Mutational analysis of a nanobody designed against a Streptomyces ParB/Sulfiredoxin domain-containing protein

The target was a ParB/Sulfiredoxin domain-containing protein from Streptomyces: MNNQRTMSLAKLLREFAPVEQLQTPGHSWDTEAAWLKTNHPRRLARVRRSIERLGIEDPIQLCYGHPDCGTERHVVDGHHRIVIARDLGIKRLPVGDAWAPGADWFMGASDQLGDDPEEATP

The starting nanobody, numbered sequentially along its chain, was: QVQLQESGGGTVQPGGSLKLSCSAAPEIFSGIMVAGWFRQAPGQEREFVAGIFWKSGSAYYADSVKGRFTISRDNAMNAVYLQMNSVKAEDTAVYYCAAKVRLRIPGRLYILNYWGQGTQVTVSS

Predicted starting complex, target first:
Amino acid sequence: MNNQRTMSLAKLLREFAPVEQLQTPGHSWDTEAAWLKTNHPRRLARVRRSIERLGIEDPIQLCYGHPDCGTERHVVDGHHRIVIARDLGIKRLPVGDAWAPGADWFMGASDQLGDDPEEATP
Amino acid sequence: QVQLQESGGGTVQPGGSLKLSCSAAPEIFSGIMVAGWFRQAPGQEREFVAGIFWKSGSAYYADSVKGRFTISRDNAMNAVYLQMNSVKAEDTAVYYCAAKVRLRIPGRLYILNYWGQGTQVTVSS
């Protein structure tokens, strides 16, 4: 049996904030989507193509409220996937706990700054 | 620009001890949420060795190193350490420091992973 945990998109959007809300009160998923479409259009296009072809393979990484991640429930990694999932009408997403002990601590967020391979492409 | 820098690697005899250090650049230090050590031997995939939550200090280890290695942190020195005791030939690898960092700037909050360049540890008789 595949034990990958999933969550409905509706629940995720209702219960977990985009990480920017932690420093910008009032930042919503609509504000996050607009920001990503303005600032990361090529990355969103790449993520969309991947999801249309393969679905969402990498779990959304969540903070459920943890002493080391903050008391607020928020998304640690997966903002592009969430925005695309909403645009495509995807109902359920794989999710994980960004703060569960072990090797997974460094998955999913490993290259958020620096060169975007899509942006550096020929 | 190097954001994490490992040091302390070298050659050590089986059964010996070695202490690795990882220094974090000042601009990311205050944002470290969790740090850890990974290792990679030639022809092998990189594997988790140890990790530590920054605020709580809770530490976690791969089964292969439990009881022999200790991870610790020092907020005053902006550093994380790996004390390697009772080393074995299979501990020979390049050791990498890693950190998950919350980087706060006026325009945007990021959660990023950083990796060091690696330091060689060789266990030889």

All structures and binding outcomes described here were computed rather than measured.

In the first step, introducing V34R into CDR1 of the binder left its predicted affinity essentially unchanged. Val34 had packed against target Trp105 and Phe106, whereas arginine lay against Trp99 and Trp105 and hydrogen-bonded to the target backbone at Ala98 and Ala100. Binder Phe53 meanwhile lost contact with Trp105, so gains and losses may have cancelled. The starting design remained the incumbent.

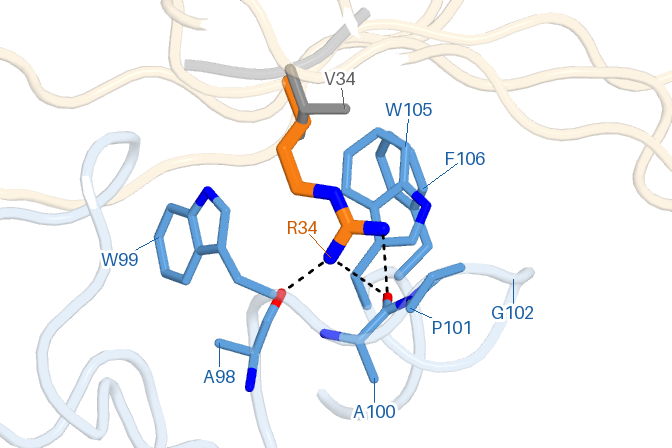
V34R, with the old side chain in gray, the new one in orange and target residues, including Trp99, Trp105 and Phe106, in blue. These views use one predicted model apiece and draw its polar contacts as dashes; the discussion ignores those that don't recur across predictions.

In silico, the affinity of the neighbouring A35R variant was on par with the incumbent's. Ala35 only grazed target Trp105 and Phe106, and the much longer arginine only grazed Phe106. Neither side chain appeared to engage the target appreciably, and alanine was retained.

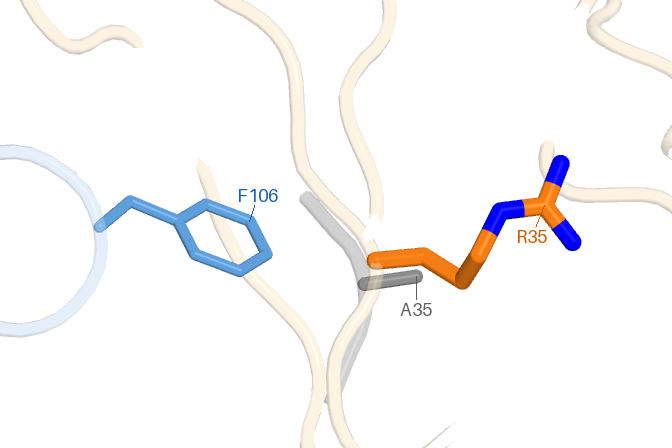
A35R beside target Phe106.

The CDR3 variant L112F was compared next, and its predicted binding was judged equivalent. Leucine had packed against target Gln112 and Leu113, while phenylalanine kept only Gln112. The aromatic ring offered no evident advantage, and leucine stayed.

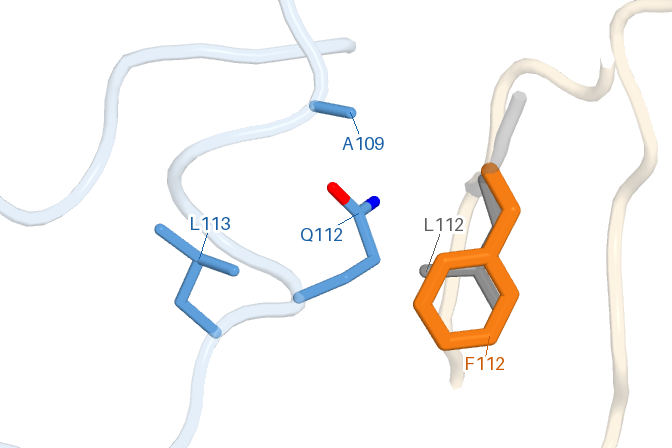
L112F with target Ala109, Gln112 and Leu113.

Set against the incumbent, the CDR2 variant F53G was predicted to bind more tightly. Phe53 had rested on target His66, Asp68, Trp99 and Trp105, contacts that glycine almost entirely gave up. However, binder Trp54 gained a backbone hydrogen bond to target Asp68, and binder Lys55 now packed against Pro67. Removing the ring plausibly let CDR2 settle closer to this target loop. The variant became the incumbent.

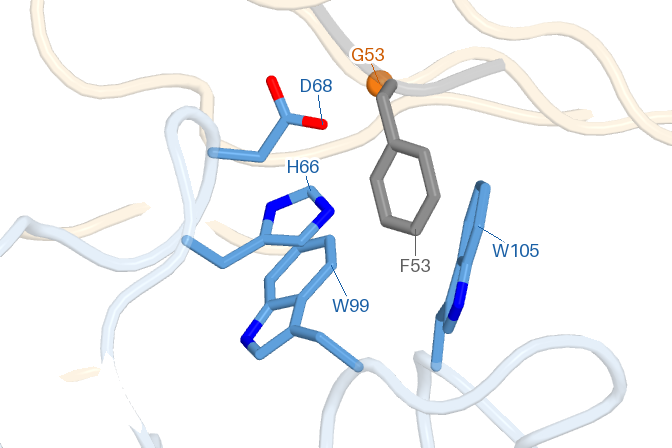
F53G with target His66, Asp68, Trp99 and Trp105.

Introducing R108I into CDR3 decreased the predicted affinity. Arg108 had formed a salt bridge with target Glu32 while lying against Trp35. Isoleucine preserved the Trp35 contact and made a backbone hydrogen bond to Gln23, but could not pair with the glutamate. The missing charge was the likely cost, and the mutation was rejected.

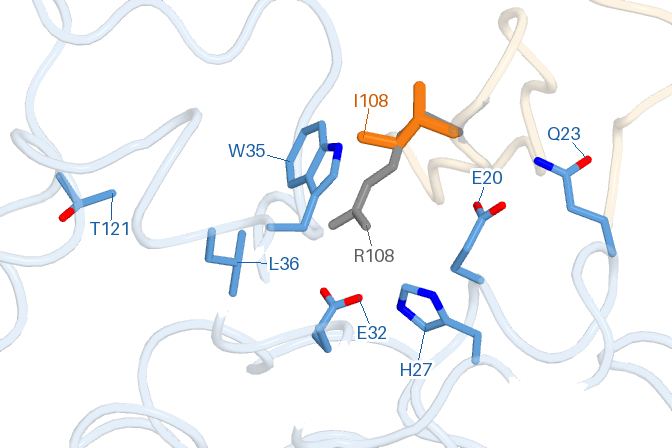
R108I with target Gln23, Glu32 and Trp35.

The modelled affinity of the adjacent L109P variant declined sharply. Leu109 had packed against target Val19 and Gln23 and hydrogen-bonded through its backbone to Glu20. Proline touched all three, but it has no amide hydrogen to donate, and the bond disappeared. Binder Ile111 also lost contact with Val19. The lost bond and a stiffened loop probably contributed, and leucine was kept.

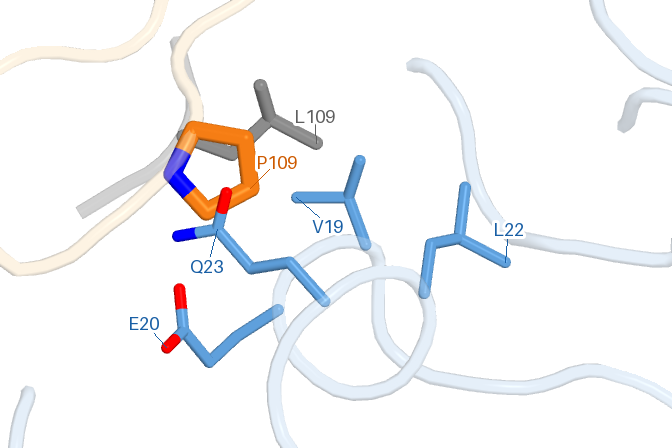
L109P with target Val19, Glu20 and Gln23.

L109R was then assessed at the same position, and its predicted binding was judged worse. Arginine kept the backbone bond to target Glu20 and added a hydrogen bond to Gln23, but no longer packed against Val19. A long, charged side chain may have been awkward to accommodate beside this nonpolar residue, and it was not adopted.

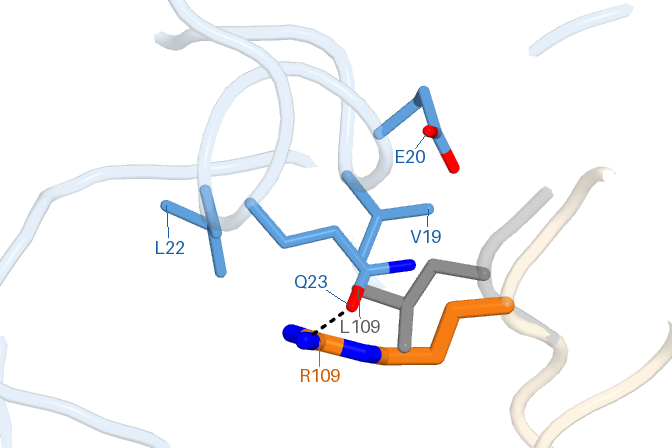
L109R with target Val19, Glu20 and Gln23.

Relative to the incumbent, R108S was expected to bind far more weakly and was discarded. Serine made neither the salt bridge to target Glu32 nor any substantial contact with Trp35. Since isoleucine had preserved the tryptophan contact and suffered less, both the charge and the long body of arginine appeared to matter.

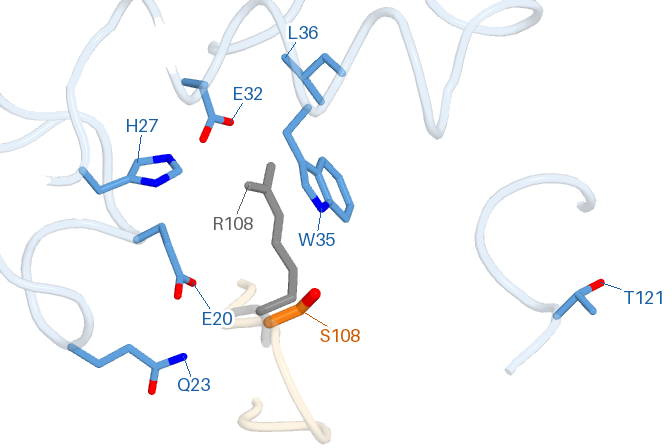
R108S with target Glu32 and Trp35.

Introducing N113D into CDR3 left the computed affinity about the same. Asn113 had packed against target Phe106 and hydrogen-bonded to its backbone, whereas aspartate simply lay against Ser110. The asparagine's contacts thus seemed replaceable, although the exchange brought no benefit and was not kept.

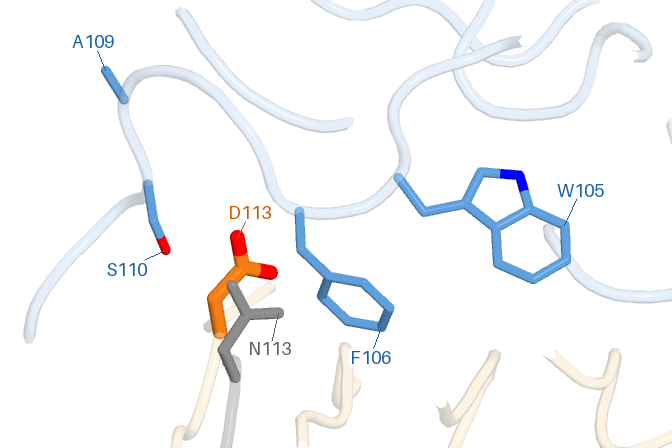
N113D with target Phe106 and Ser110.

In silico, the affinity of the V34F variant matched that of the incumbent. Valine at this stage contacted target Trp99, Trp105 and Phe106, while phenylalanine reached Asp68, Cys69 and Trp99, and binder Met33 lost its contact with Trp99. The ring apparently traded one patch of packing for another, and valine remained.

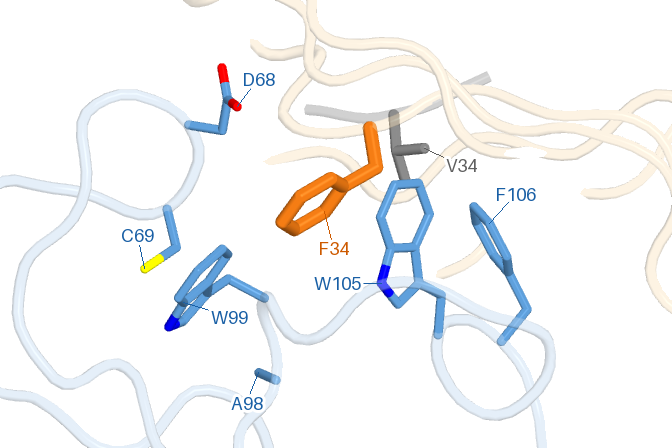
V34F with target Asp68, Cys69, Trp99, Trp105 and Phe106.

The CDR3 variant I111V was evaluated next, and its predicted binding was judged equivalent. Isoleucine had spanned target Val19 and Val76, and the shorter valine reached only Val76. Binder Arg102 gained packing against target Leu22, which may have compensated. The incumbent stood.

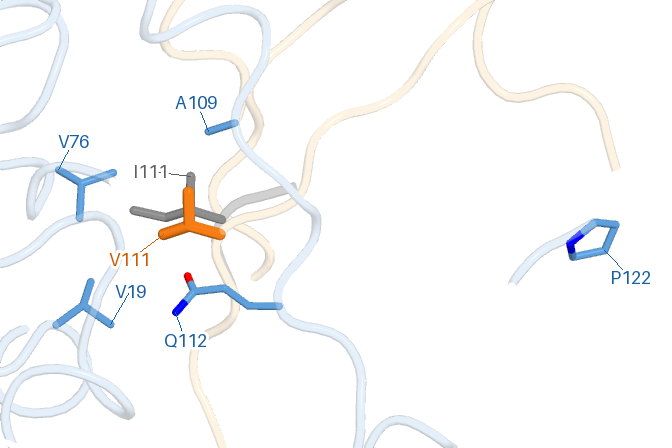
I111V with target Val19 and Val76.

The K100A variant, also in CDR3, was predicted to bind about as well as the incumbent. Lys100 had hydrogen-bonded to the backbone of target Trp105 and packed against Phe106, and alanine kept only the packing. The bond evidently contributed little, perhaps because fixing and desolvating a flexible lysine is costly. Lysine was nevertheless retained.

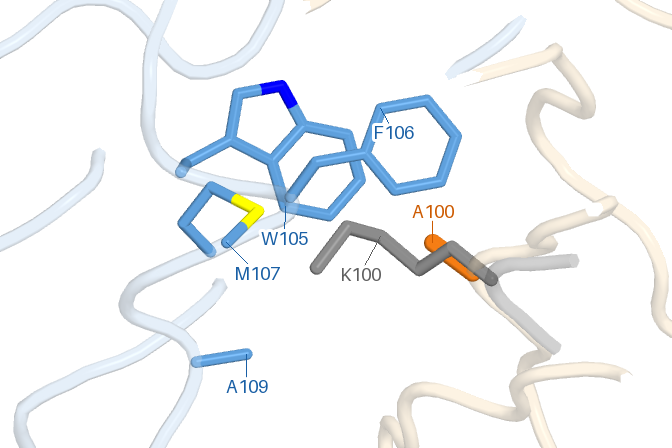
K100A with target Trp105 and Phe106.

Introducing L109G left the predicted affinity essentially unchanged, and leucine stayed. Glycine gave up the packing against target Val19 and Gln23 but preserved the backbone bond to Glu20, while binder Arg102 gained a hydrogen bond to target His74. The main chain therefore seemed more important here than the leucine side chain. Lost Val19 packing alone could not explain the earlier L109R result, which more likely reflected arginine's own bulk or charge.

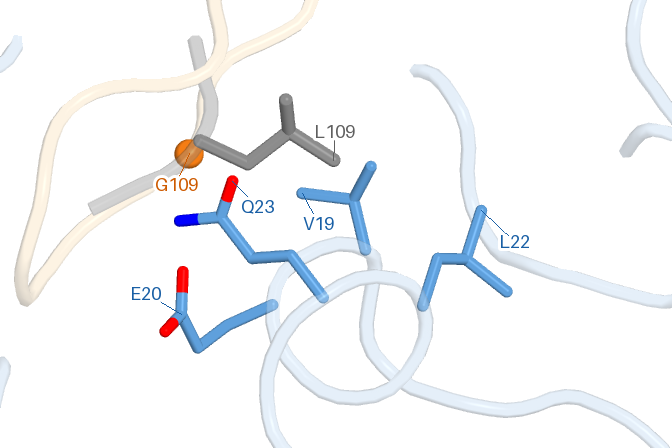
L109G with target Val19, Glu20 and Gln23.

When V34R was tried again, now alongside Gly53, the computed affinity improved over the incumbent's. Where valine had only packed against target Trp99, Trp105 and Phe106, arginine lay against Trp99 and Phe106 and hydrogen-bonded to the backbone of Ala98 and Phe106. Nearby contacts shifted: binder Phe38 met target Met107, binder Phe48 met Phe106, and binder Asn113 bonded to the Gly108 backbone. Because only F53G distinguished this step from the first, removing that ring may have made room for a more favorable arginine placement. This variant became the incumbent.

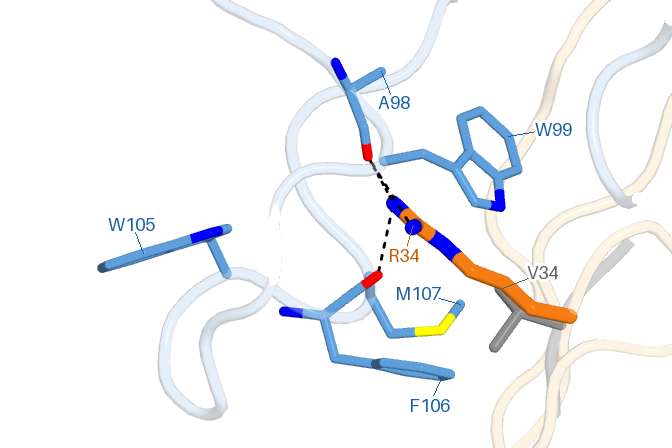
V34R in the Gly53 background, with target Ala98, Trp99, Phe106 and Met107.

The CDR3 variant I105F was compared with this new incumbent, and its predicted binding was judged equivalent. Ile105 had scarcely reached target Leu113, and phenylalanine made only a backbone hydrogen bond to Gln23. Contacts around target Trp105 and Phe106 were reshuffled without net gain. The position appeared peripheral, and isoleucine was kept.

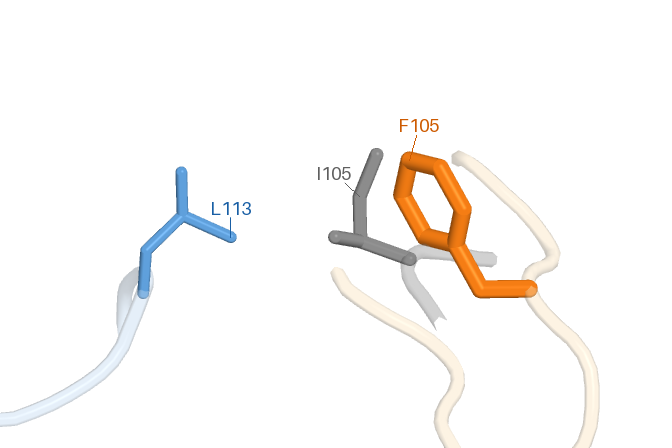
I105F near target Leu113.

Against the incumbent, the CDR2 variant S56R was predicted to bind more weakly. Ser56 had hydrogen-bonded to target Asp68 through both its backbone and its hydroxyl. Arginine lost both bonds and merely packed against Pro67, forming no salt bridge despite the nearby acid. The site seemed to need a short, well-placed donor more than an opposite charge, and serine was retained.

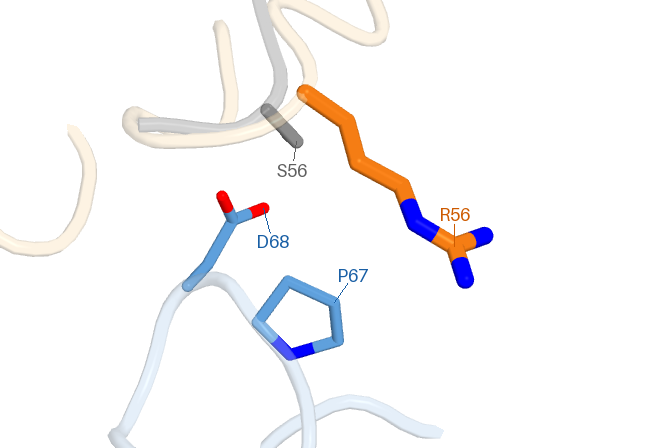
S56R with target Pro67 and Asp68.

Introducing N113P decreased the predicted affinity, and the mutation was rejected. In this incumbent, Asn113 packed against target Met107 and Ser110, hydrogen-bonded to the Gly108 backbone, and used its own backbone to bond to Ser110. Proline touched Phe106 and Ser110 but made neither bond, and binder Arg34 lost its packing against Phe106. The rigid ring may have distorted the end of CDR3.

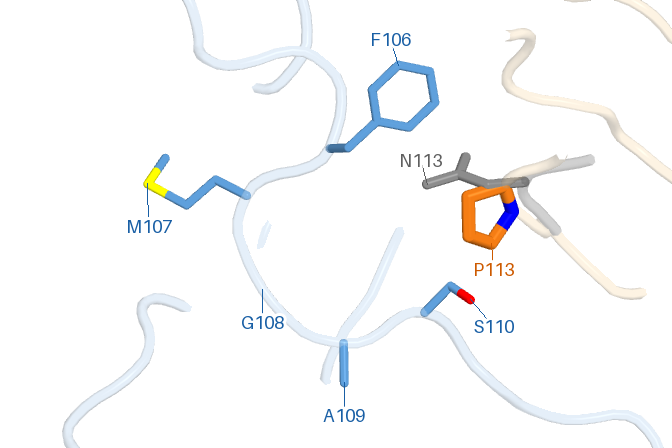
N113P with target Phe106, Met107, Gly108 and Ser110.

In silico, the affinity of the N113D variant was again on par with the incumbent's, and asparagine stayed. Aspartate also gave up both hydrogen bonds and packed only against target Phe106. Those bonds were therefore unlikely to explain the proline penalty by themselves, which pointed instead to its constraint on the backbone.

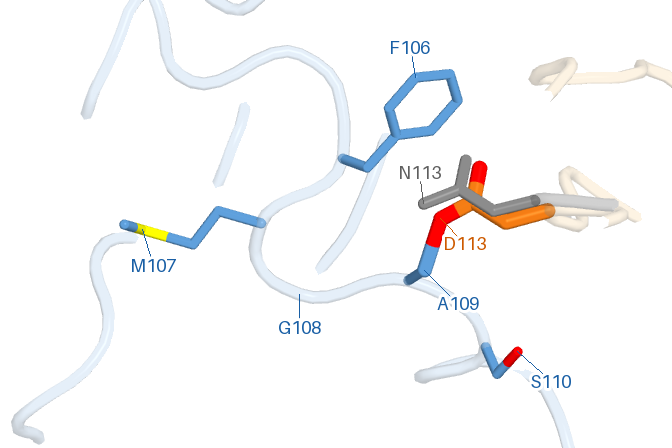
N113D in the Arg34 and Gly53 background, with target Phe106, Met107, Gly108 and Ser110.

The best design overall carried F53G and V34R. It was predicted to bind far better than the starting nanobody, with moderate confidence in the modelled interface. Its sequence was: QVQLQESGGGTVQPGGSLKLSCSAAPEIFSGIMRAGWFRQAPGQEREFVAGIGWKSGSAYYADSVKGRFTISRDNAMNAVYLQMNSVKAEDTAVYYCAAKVRLRIPGRLYILNYWGQGTQVTVSS

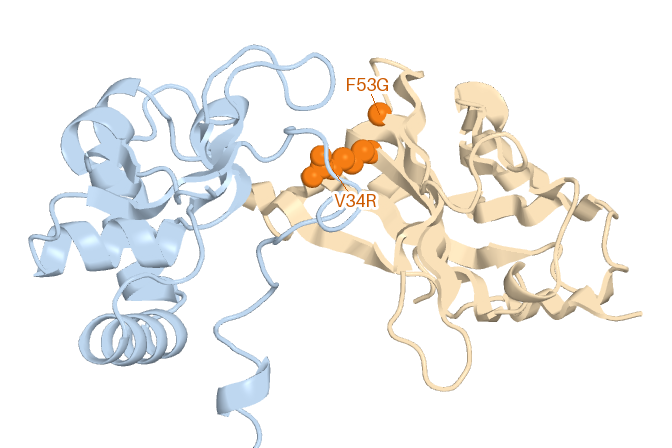
The final complex, with the target in pale blue, the binder in pale orange and the side chains that differ from the start as orange spheres.

Taken together, the predictions favored a binder that held three regions of the target. At the target's Asp68 loop, they favored glycine at binder position 53, backbone hydrogen bonds from residues 54 to 56, and the small hydroxyl side chain of Ser56. Along the target stretch from Ala98 to Met107, they favored arginine at binder position 34, reaching the target backbone, but only once Phe53 had been removed. Binder Phe38, Phe48 and Trp115 supplied aromatic packing there, although they were never varied. At the target helices, the predictions favored binder Arg108, whose charge paired with Glu32 and whose long side chain covered Trp35, together with a residue at 109 able to bond through its backbone to Glu20, either leucine or glycine. The substitutions tried at binder positions 35, 100, 105, 111 and 112 made little difference. The changes to avoid, by these predictions, were proline at 109 or 113, arginine at 56 or 109, and a shorter, uncharged residue in place of Arg108.